# Reading a nanobody interface, round by round

The target is a DsrE family protein from Weissella soli: MDVIFHIDETIKWPTVLSNLKHMNEWYKQTGTTGTIELLINGEAVEQAMKASDVNFTEMIDRNIKIAVCQNSLDQRQIAKEDLKDAVSLVVPSGVVELAIKQQQGYSYIKP

The starting binder is a nanobody: DVQLVESGGGLVQPGGSLRLSCAASESSLSRYTIAWYRQGPGEQRELVAVISKKGETLYADSVKGRFTISRDNAKNMVYLLMSNLRPEDTAVYYCNRLYMRPWGQGTQVTVSS

Folding the sequences together gives this model.
């Protein structure tokens, strides 16, 4: 089962992190396999920066793919080198990534 | 590059009220989601209240109904109105962009009879 989580508002980080944790626990408990991806766009890209206190360690430890929208970075003048090492990739457009993954059969979750 | 300064702390009796202020010198706060945090003696810093760019608010359960976060974009200020204060609210209070570094010096609130 492949899932893509979406965050675009900074205030949602606690909920999104909690939902990612519960989804990963369910995968482990049931033996479910597949990709868990988090797509970050909008203002939420600020917390993908090294300067942010948001803890990405659990996502790294659980092999969650972390994707950041390039357009959102450009709009905020955030350079790729300022992103946390945990960021797996930077995609040209967050909305296009969401569409591609849903077309590939990913379940879309926006908490 | 965004420096926020906390003020308005002090000594207050239990049941009293206090209003904290959060100011920026060189940046517009209206572009950011701003949070108040607090750190009591020997404790980890904890999130107290959040106000989004659109004015949406979130509160820790421990302060819900007693604290009110607000913003005044014309004055470039964010406020924390604390009512019905308890000794356990004693802490250094910090404001910042939600989940960002660095931290300011904070403002001390002491609730004691």
């Amino acid at each position: 089962m492949d899932v893509i989580f979406h965050i675009d508002e900074t205030i949602k980080w606690p909920t999104v992190l909690s939902n990612l944790k519960h989804m990963n626990e369910w995968y482990k408990q049931t033996g479910t396999t597949g990709t868990i991806e988090l797509l970050i766009n909008g203002e939420a890209v600020e917390q993908a920066m090294k300067a942010s206190d948001v803890n990405f360690t659990e996502m790294i430890d659980r092999n969650i793919k972390i994707a950041v929208c390039q357009n959102s970075l450009d709009q905020r003048q955030i350079a790729k080198e300022d992103l946390k090492d945990a960021v797996s990739l930077v995609v040209p457009s967050g909305v296009v990534e969401l569409a591609i993954k849903q077309q590939q059969g990913y379940s879309y979750i926006k908490p | 590059d965004v420096q926020l300064v906390e003020s308005g702390g002090g000594l207050v009796q239990p049941g009293g009220s206090l209003r904290l202020s959060c100011a920026a010198s060189e940046s517009s706060l209206s572009r950011y989601t701003i949070a108040w945090y607090r750190q009591g003696p020997g404790e980890q810093r904890e999130l107290v209240a959040v106000i989004s760019k659109k004015g949406e608010t979130l509160y820790a359960d421990s302060v819900k109904g007693r604290f009110t976060i607000s913003r005044d974009n014309a004055k470039n200020m964010v406020y924390l109105l604390m009512s019905n204060l308890r000794p356990e609210d004693t802490a250094v209070y910090y404001c910042n962009r939600l989940y960002m570094r660095p931290w300011g010096q904070g403002t001390q609130v002491t609730v004691s009879s």

Both chains are numbered sequentially, without antibody numbering conventions. The nanobody's CDR3 loop lies against target Thr10, Trp13, Pro14, Gln47 and the loop from Lys50 to Val54, while CDR2 meets target Ile11 and Glu43. All structures and outcomes here are computed, not measured.

Each round makes replacements in the binder's best design so far, called the parent sequence.

## Round 1

Glu56 to Trp changes a CDR2 acid near target Glu9. Tyr99 to Arg changes a CDR3 ring that rests on target Trp13, Pro14, Gln47 and Val54. Is the binder predicted to bind more or less avidly?

Result: Much less avidly, it seems. No reliable pose emerges. Arginine may suit that largely nonpolar patch poorly, though either replacement could be responsible.

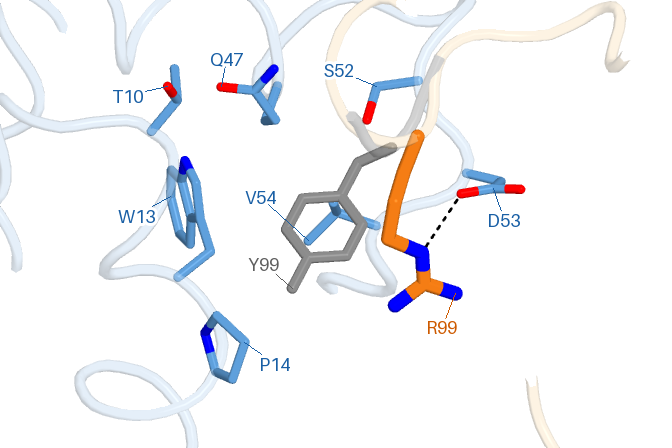
Tyr99 to Arg near target Trp13, Pro14 and Val54, with the old side chain gray, the new one orange and target residues blue. Throughout, dashed lines are the polar contacts of just the one model drawn; the text goes by what most predictions agree on, which may be fewer bonds.

## Round 2

Thr33 to Ser in CDR1 and Leu58 to Lys in CDR2 change residues that graze target Glu43 and Ile11, respectively. Is predicted binding enhanced?

Result: Yes, enhanced, and this becomes the parent sequence. Ser33 brushes target Thr10 and Glu43, while Lys58 and Glu56 settle against target Ile11. Binder Tyr99 trades target Trp13 for Thr10, and Met100 reaches target Glu46. The added packing may outweigh the losses, which include binder Lys53's salt bridge to target Glu43.

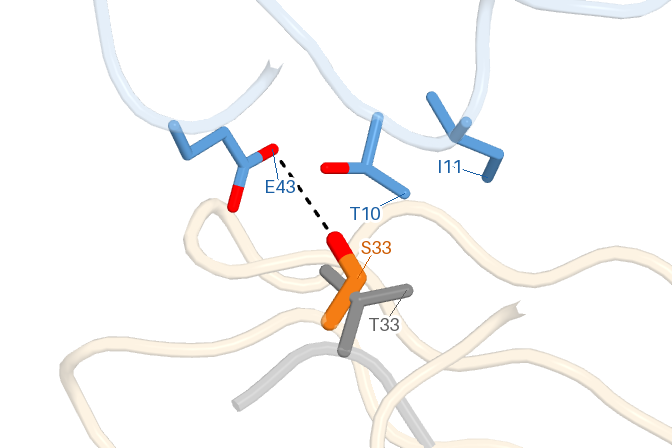
Thr33 to Ser beside target Thr10, Ile11 and Glu43.

## Round 3

Glu56 to Trp changes a residue touching target Ile11, and Met100 to Tyr changes one lying on target Glu46, Ala51 and Ser52. Does predicted binding go down?

Result: Yes, it goes down. The binder adopts a different pose, with Trp56 on target Ala51 and Tyr100 on target Ile11 and Pro14. One or both rings may be too bulky for the earlier arrangement.

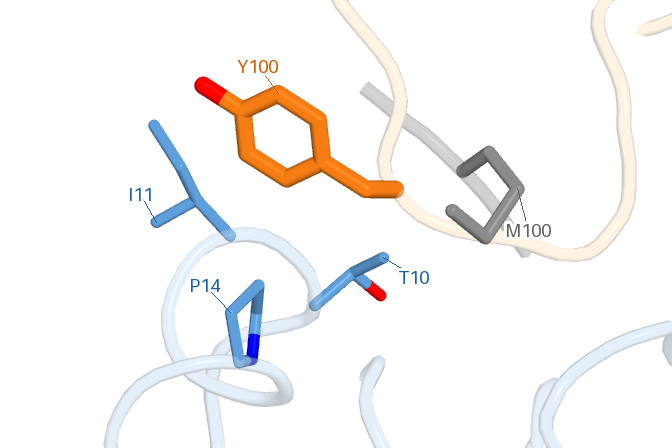
Met100 to Tyr near target Thr10, Ile11 and Pro14, with the old binder laid onto the new pose.

## Round 4

Tyr32 to Phe removes the hydroxyl from a CDR1 ring resting on target Glu46. Does the model show an improvement?

Result: No, predicted binding is about the same, and the parent sequence stays. Phe32 keeps the contact, suggesting that the ring suffices here, although binder Arg97 loses its salt bridge to target Glu46.

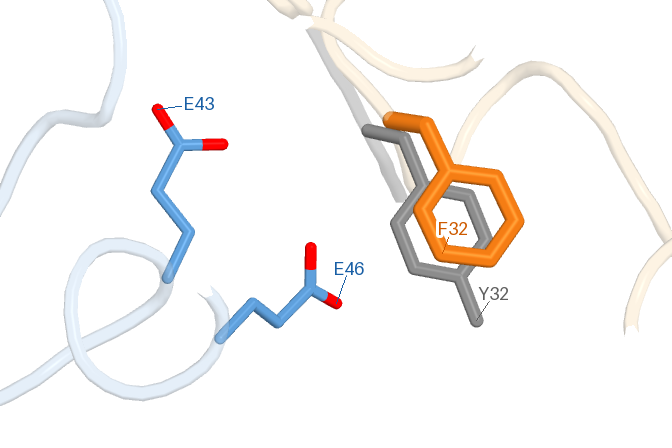
Tyr32 to Phe beside target Glu43 and Glu46.

## Round 5

Arg31 to Lys changes a residue just reaching target Glu43. Arg101 to Pro changes one that hydrogen-bonds to the backbone of target Lys50 and Ala51 and forms a salt bridge with target Asp53. Is affinity expected to increase?

Result: No, little change is expected, so neither is kept. Lys31 still grazes target Glu43, and Pro101 merely rests on target Asp53. The contacts do not explain why losing those bonds costs so little.

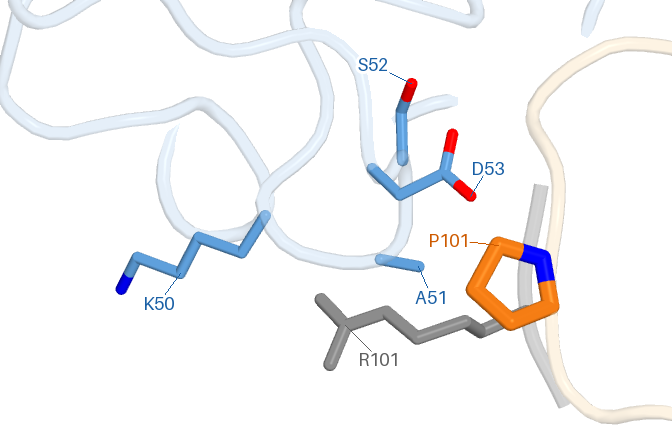
Arg101 to Pro beside target Lys50, Ala51, Ser52 and Asp53.

## Round 6

Ser52 to Met changes a binder residue skimming target Ile11. Leu98 to Gly removes a side chain lying on target Thr10. Does the pair help, hurt or do nothing to predicted binding?

Result: It hurts badly. Gly98 keeps a backbone hydrogen bond to target Gln47 but leaves Thr10, and Met52 only grazes target Glu9 and Glu43. Binder Arg97 and Met100 lose target Glu46. New contacts, including a salt bridge from Lys58 to target Glu9, apparently cannot compensate.

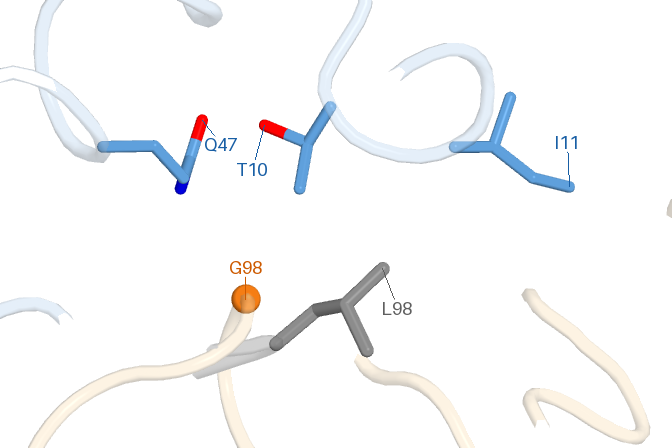
Leu98 to Gly beside target Thr10, Ile11 and Gln47.

## Round 7

Lys53 to Ser changes a binder residue that touches target Glu43 and sits near the like charge of target Arg76. Arg97 to His changes the salt-bridge partner of target Glu46. Is the modelled binding more or less avid?

Result: Far more avid, it seems, giving a new parent sequence. Ser53 hydrogen-bonds to target Glu43 through both backbone and side chain, and His97 touches and hydrogen-bonds to target Glu46. Binder Arg31 gains hydrogen bonds with target Gln75 and Arg76. Shorter side chains and less repulsion may allow a closer fit, though the two contributions cannot be separated.

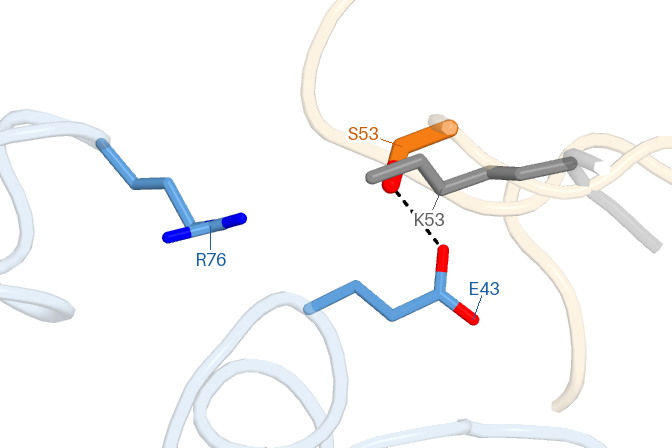
Lys53 to Ser beside target Glu43 and Arg76.

## Round 8

Tyr32 to Asn changes a ring now touching target Glu46 and Arg76. Tyr99 to Lys changes the ring on target Thr10, Pro14, Gln47 and Val54. Is predicted binding enhanced?

Result: No, greatly diminished. The model cannot place the binder with confidence. Losing two aromatic surfaces together probably removes too much packing.

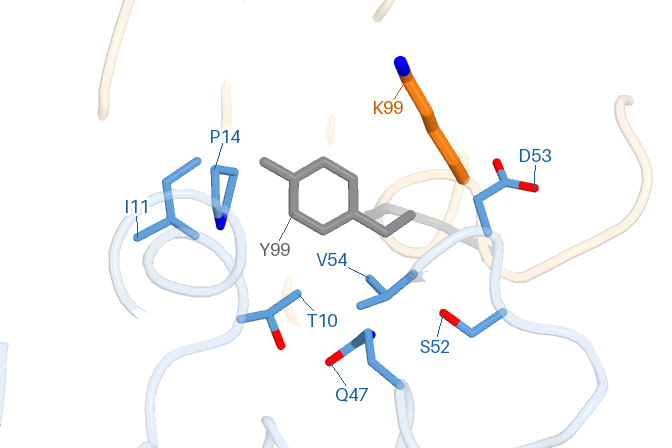
Tyr99 to Lys near target Thr10, Pro14, Gln47 and Val54, with the variant laid onto the earlier pose.

## Round 9

Tyr32 to Phe returns, in a parent sequence where the tyrosine touches target Glu46 and Arg76 and hydrogen-bonds to the Arg76 backbone. Does predicted binding go down?

Result: No, it goes up instead, and Phe32 is carried forward. The ring keeps both packing partners without the hydrogen bond, and binder Tyr99 regains target Trp13. A subtle reseating may explain the gain. The same replacement was neutral in round 4, so its value appears to depend on its neighbours.

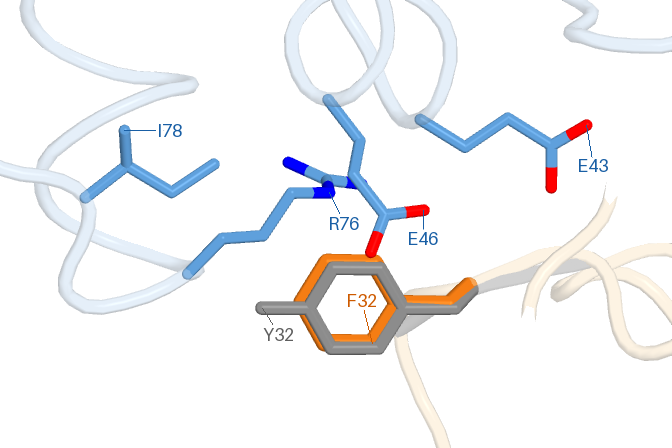
Tyr32 to Phe among target Glu43, Glu46, Arg76 and Ile78.

## Round 10

Ser52 to Val changes a binder residue at the edge of target Glu43. Leu98 to Val shortens a side chain covering target Thr10 and Ile11. Is this a predicted improvement?

Result: No, a large regression, with no trustworthy pose. Valine may be too short at 98 or too bulky at 52.

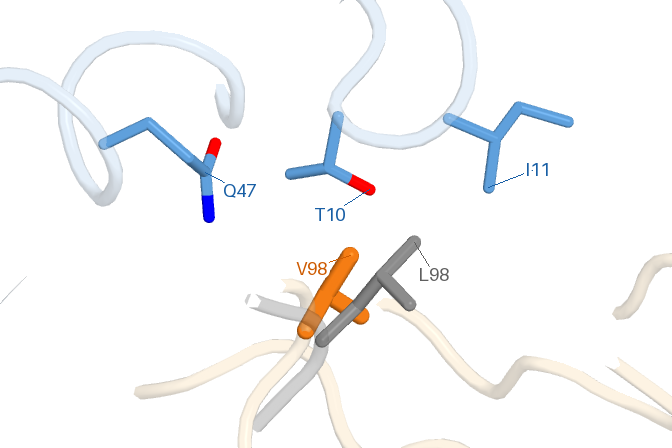
Leu98 to Val beside target Thr10, Ile11 and Gln47.

## Round 11

Ser33 to Ile changes a residue whose backbone and side chain now hydrogen-bond to target Glu43. Val50 to Lys changes a CDR2 residue resting on target Ile11. Is affinity expected to increase?

Result: No, a steep decrease is expected, and the pose becomes uncertain. A likely reason is the double mismatch of a greasy group facing an acid and a charge facing a greasy group.

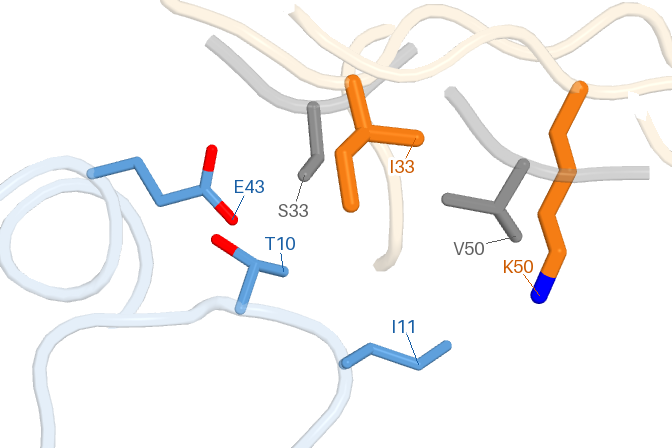
Ser33 to Ile and Val50 to Lys near target Thr10, Ile11 and Glu43.

## Round 12

Tyr99 to Glu changes the ring spanning target Thr10, Trp13, Pro14, Gln47 and Val54. Is it helpful, harmful or neutral in the model?

Result: Very harmful. Glu99 keeps the hydrogen bonds its backbone makes with target Ser52 and Asp53, but of those five packing partners only Val54 remains. This lone replacement suggests that the backbone bonds are not enough without a broad, uncharged side chain.

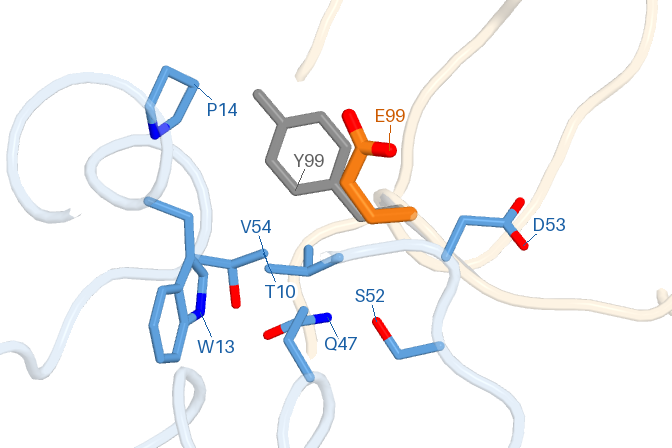
Tyr99 to Glu among target Thr10, Trp13, Pro14, Gln47 and Val54.

## Round 13

Phe32 to Tyr restores the hydroxyl beside target Glu46 and Arg76. Tyr99 to Leu puts an aliphatic group on the patch around target Trp13 and Pro14. Should we expect more or less avid binding?

Result: Much less avid, it seems. Tyr32 recovers its bond to the target Arg76 backbone, while Leu99 loses target Pro14 and the backbone bond to target Asp53. Undoing round 9 probably explains part of the drop, and leucine's smaller surface the rest.

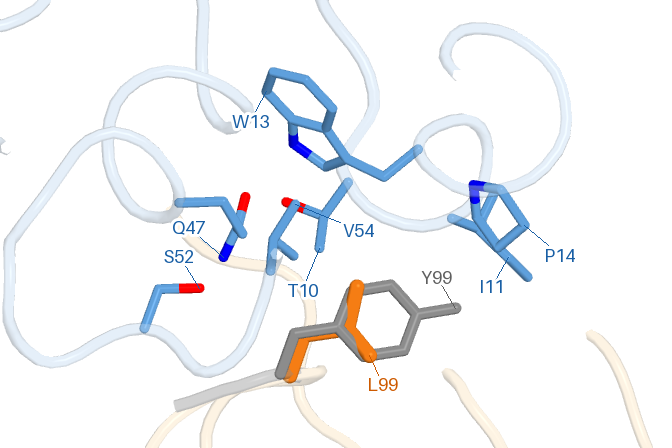
Tyr99 to Leu among target Thr10, Trp13, Pro14, Gln47 and Val54.

## Round 14

Tyr99 to Phe removes the hydroxyl from the ring on target Trp13 and Pro14. Met100 to Phe changes a side chain lying along target Glu46, Gln47, Met49, Ala51 and Ser52. Is predicted binding enhanced?

Result: No, sharply diminished. Phe99 keeps all the tyrosine's contacts, and Phe100 loses only target Gln47. These contacts do not account for so large a drop.

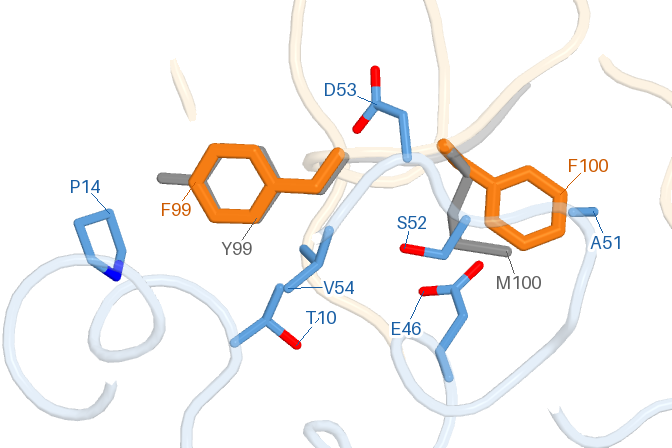
Tyr99 to Phe and Met100 to Phe near target Pro14, Glu46, Ala51 and Val54.

## Round 15

Ser33 to Lys changes a hydrogen-bond partner of target Glu43, and Ser52 to Thr enlarges a binder residue that grazes the same acid. Does predicted binding fall?

Result: Yes, a long way, and no dependable pose is found. Lysine complements the acid's charge, but there may be too little room for it or for threonine's extra methyl.

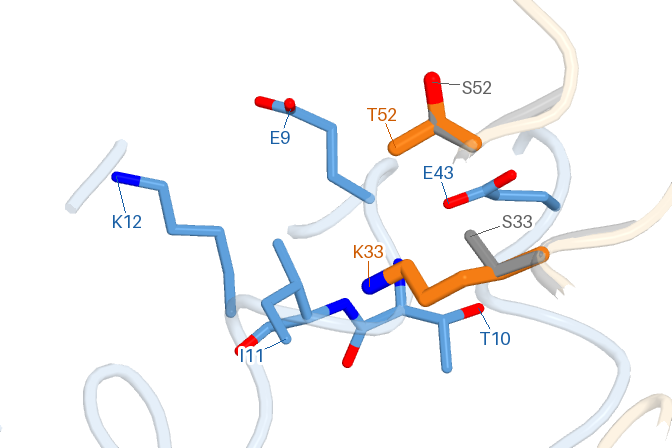
Ser33 to Lys and Ser52 to Thr near target Thr10, Ile11 and Glu43, with the variant laid onto the earlier pose.

## Round 16

Leu98 to Ile reshapes the side chain on target Thr10 and Ile11. Arg101 to Lys changes the residue bonded to target Lys50, Ala51 and Asp53. Does the model show an improvement?

Result: No, a major regression. Ile98 loses target Ile11, and Lys101 only touches target Asp53. Since proline at 101 was tolerated in round 5, suspicion falls on position 98, although that was a different parent sequence.

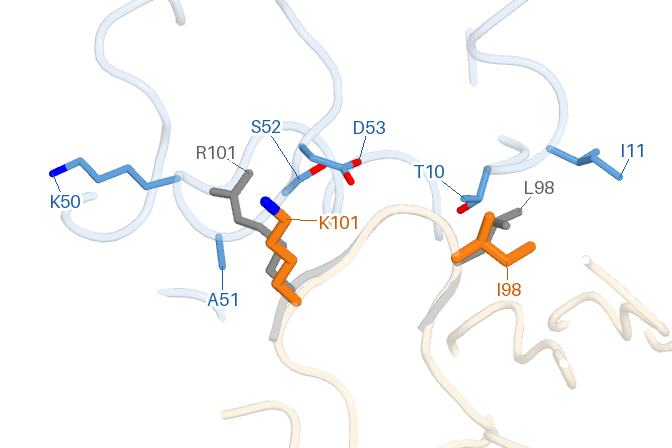
Leu98 to Ile and Arg101 to Lys near target Thr10, Ile11, Ala51 and Asp53.

## Round 17

Phe32 to Tyr again adds a hydroxyl near target Arg76, and Tyr99 to Ser removes the ring over target Trp13, Pro14 and Val54. Is affinity expected to rise?

Result: No, a large fall is expected, with no convincing placement of the binder. Earlier parent sequences docked with Tyr32, so tiny Ser99 is the likelier cause.

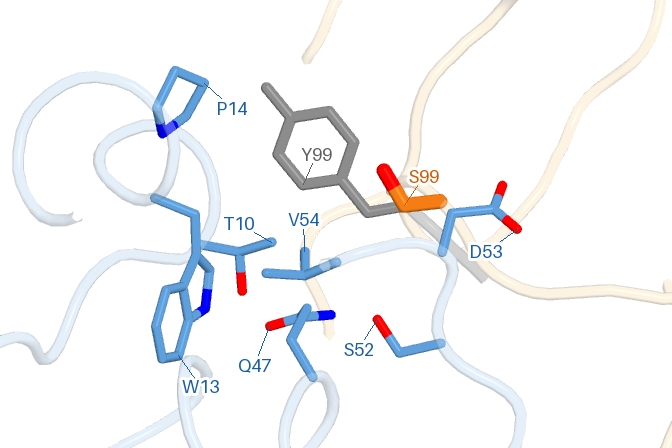
Tyr99 to Ser near target Trp13, Pro14 and Val54, with the variant laid onto the earlier pose.

## Round 18

Ser33 to Tyr enlarges the residue hydrogen-bonded to target Glu43. Does it help, hurt or leave predicted binding alone?

Result: It hurts greatly. Tyr33 packs against target Thr10, Ile11 and Glu43 but loses both hydrogen bonds, and binder Ser53 loses its backbone bond to that acid. The ring probably crowds a close polar fit.

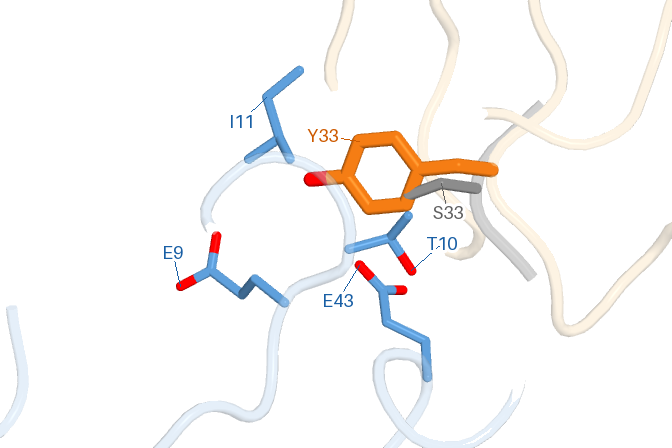
Ser33 to Tyr beside target Glu9, Thr10, Ile11 and Glu43.

## What this target wants

The best design comes from round 9 and carries Phe32, Ser33, Ser53, Lys58 and His97. Its modelled interface is confident, and it is predicted to bind far better than the starting nanobody.

Final sequence: DVQLVESGGGLVQPGGSLRLSCAASESSLSRFSIAWYRQGPGEQRELVAVISSKGETKYADSVKGRFTISRDNAKNMVYLLMSNLRPEDTAVYYCNHLYMRPWGQGTQVTVSS

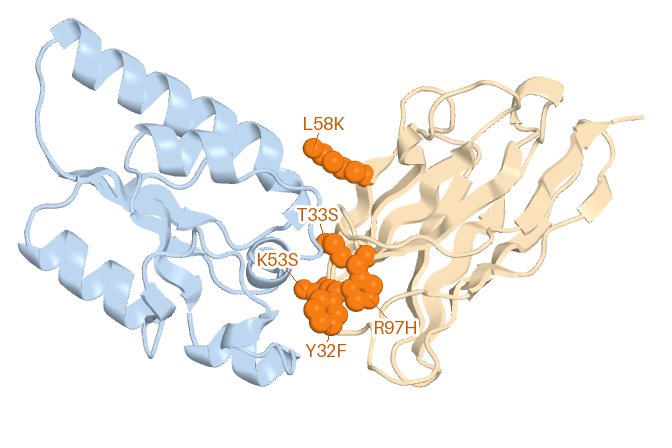
The final complex, with the target pale blue, the binder pale orange and side chains that differ from the start as orange spheres.

The predictions favor small hydrogen-bonding side chains around target Glu43, supplied by binder Ser33 and Ser53. At target Glu46 they favor His97 and the ring of Phe32, which also meets target Arg76 alongside binder Arg31.

They also favor broad packing from CDR3: Tyr99 across target Thr10, Trp13, Pro14, Gln47 and Val54, Leu98 on target Thr10 and Ile11, and flexible Met100 beside target Ala51 and Ser52. Binder Val50 and Lys58 complete the cover of target Ile11.

The clearest things to avoid in these predictions are a bulky ring at binder position 33 and an acid at 99. Every other variant changing 99, or changing 52, 98 or 100, also fares worse, though always with a second replacement that may share the blame.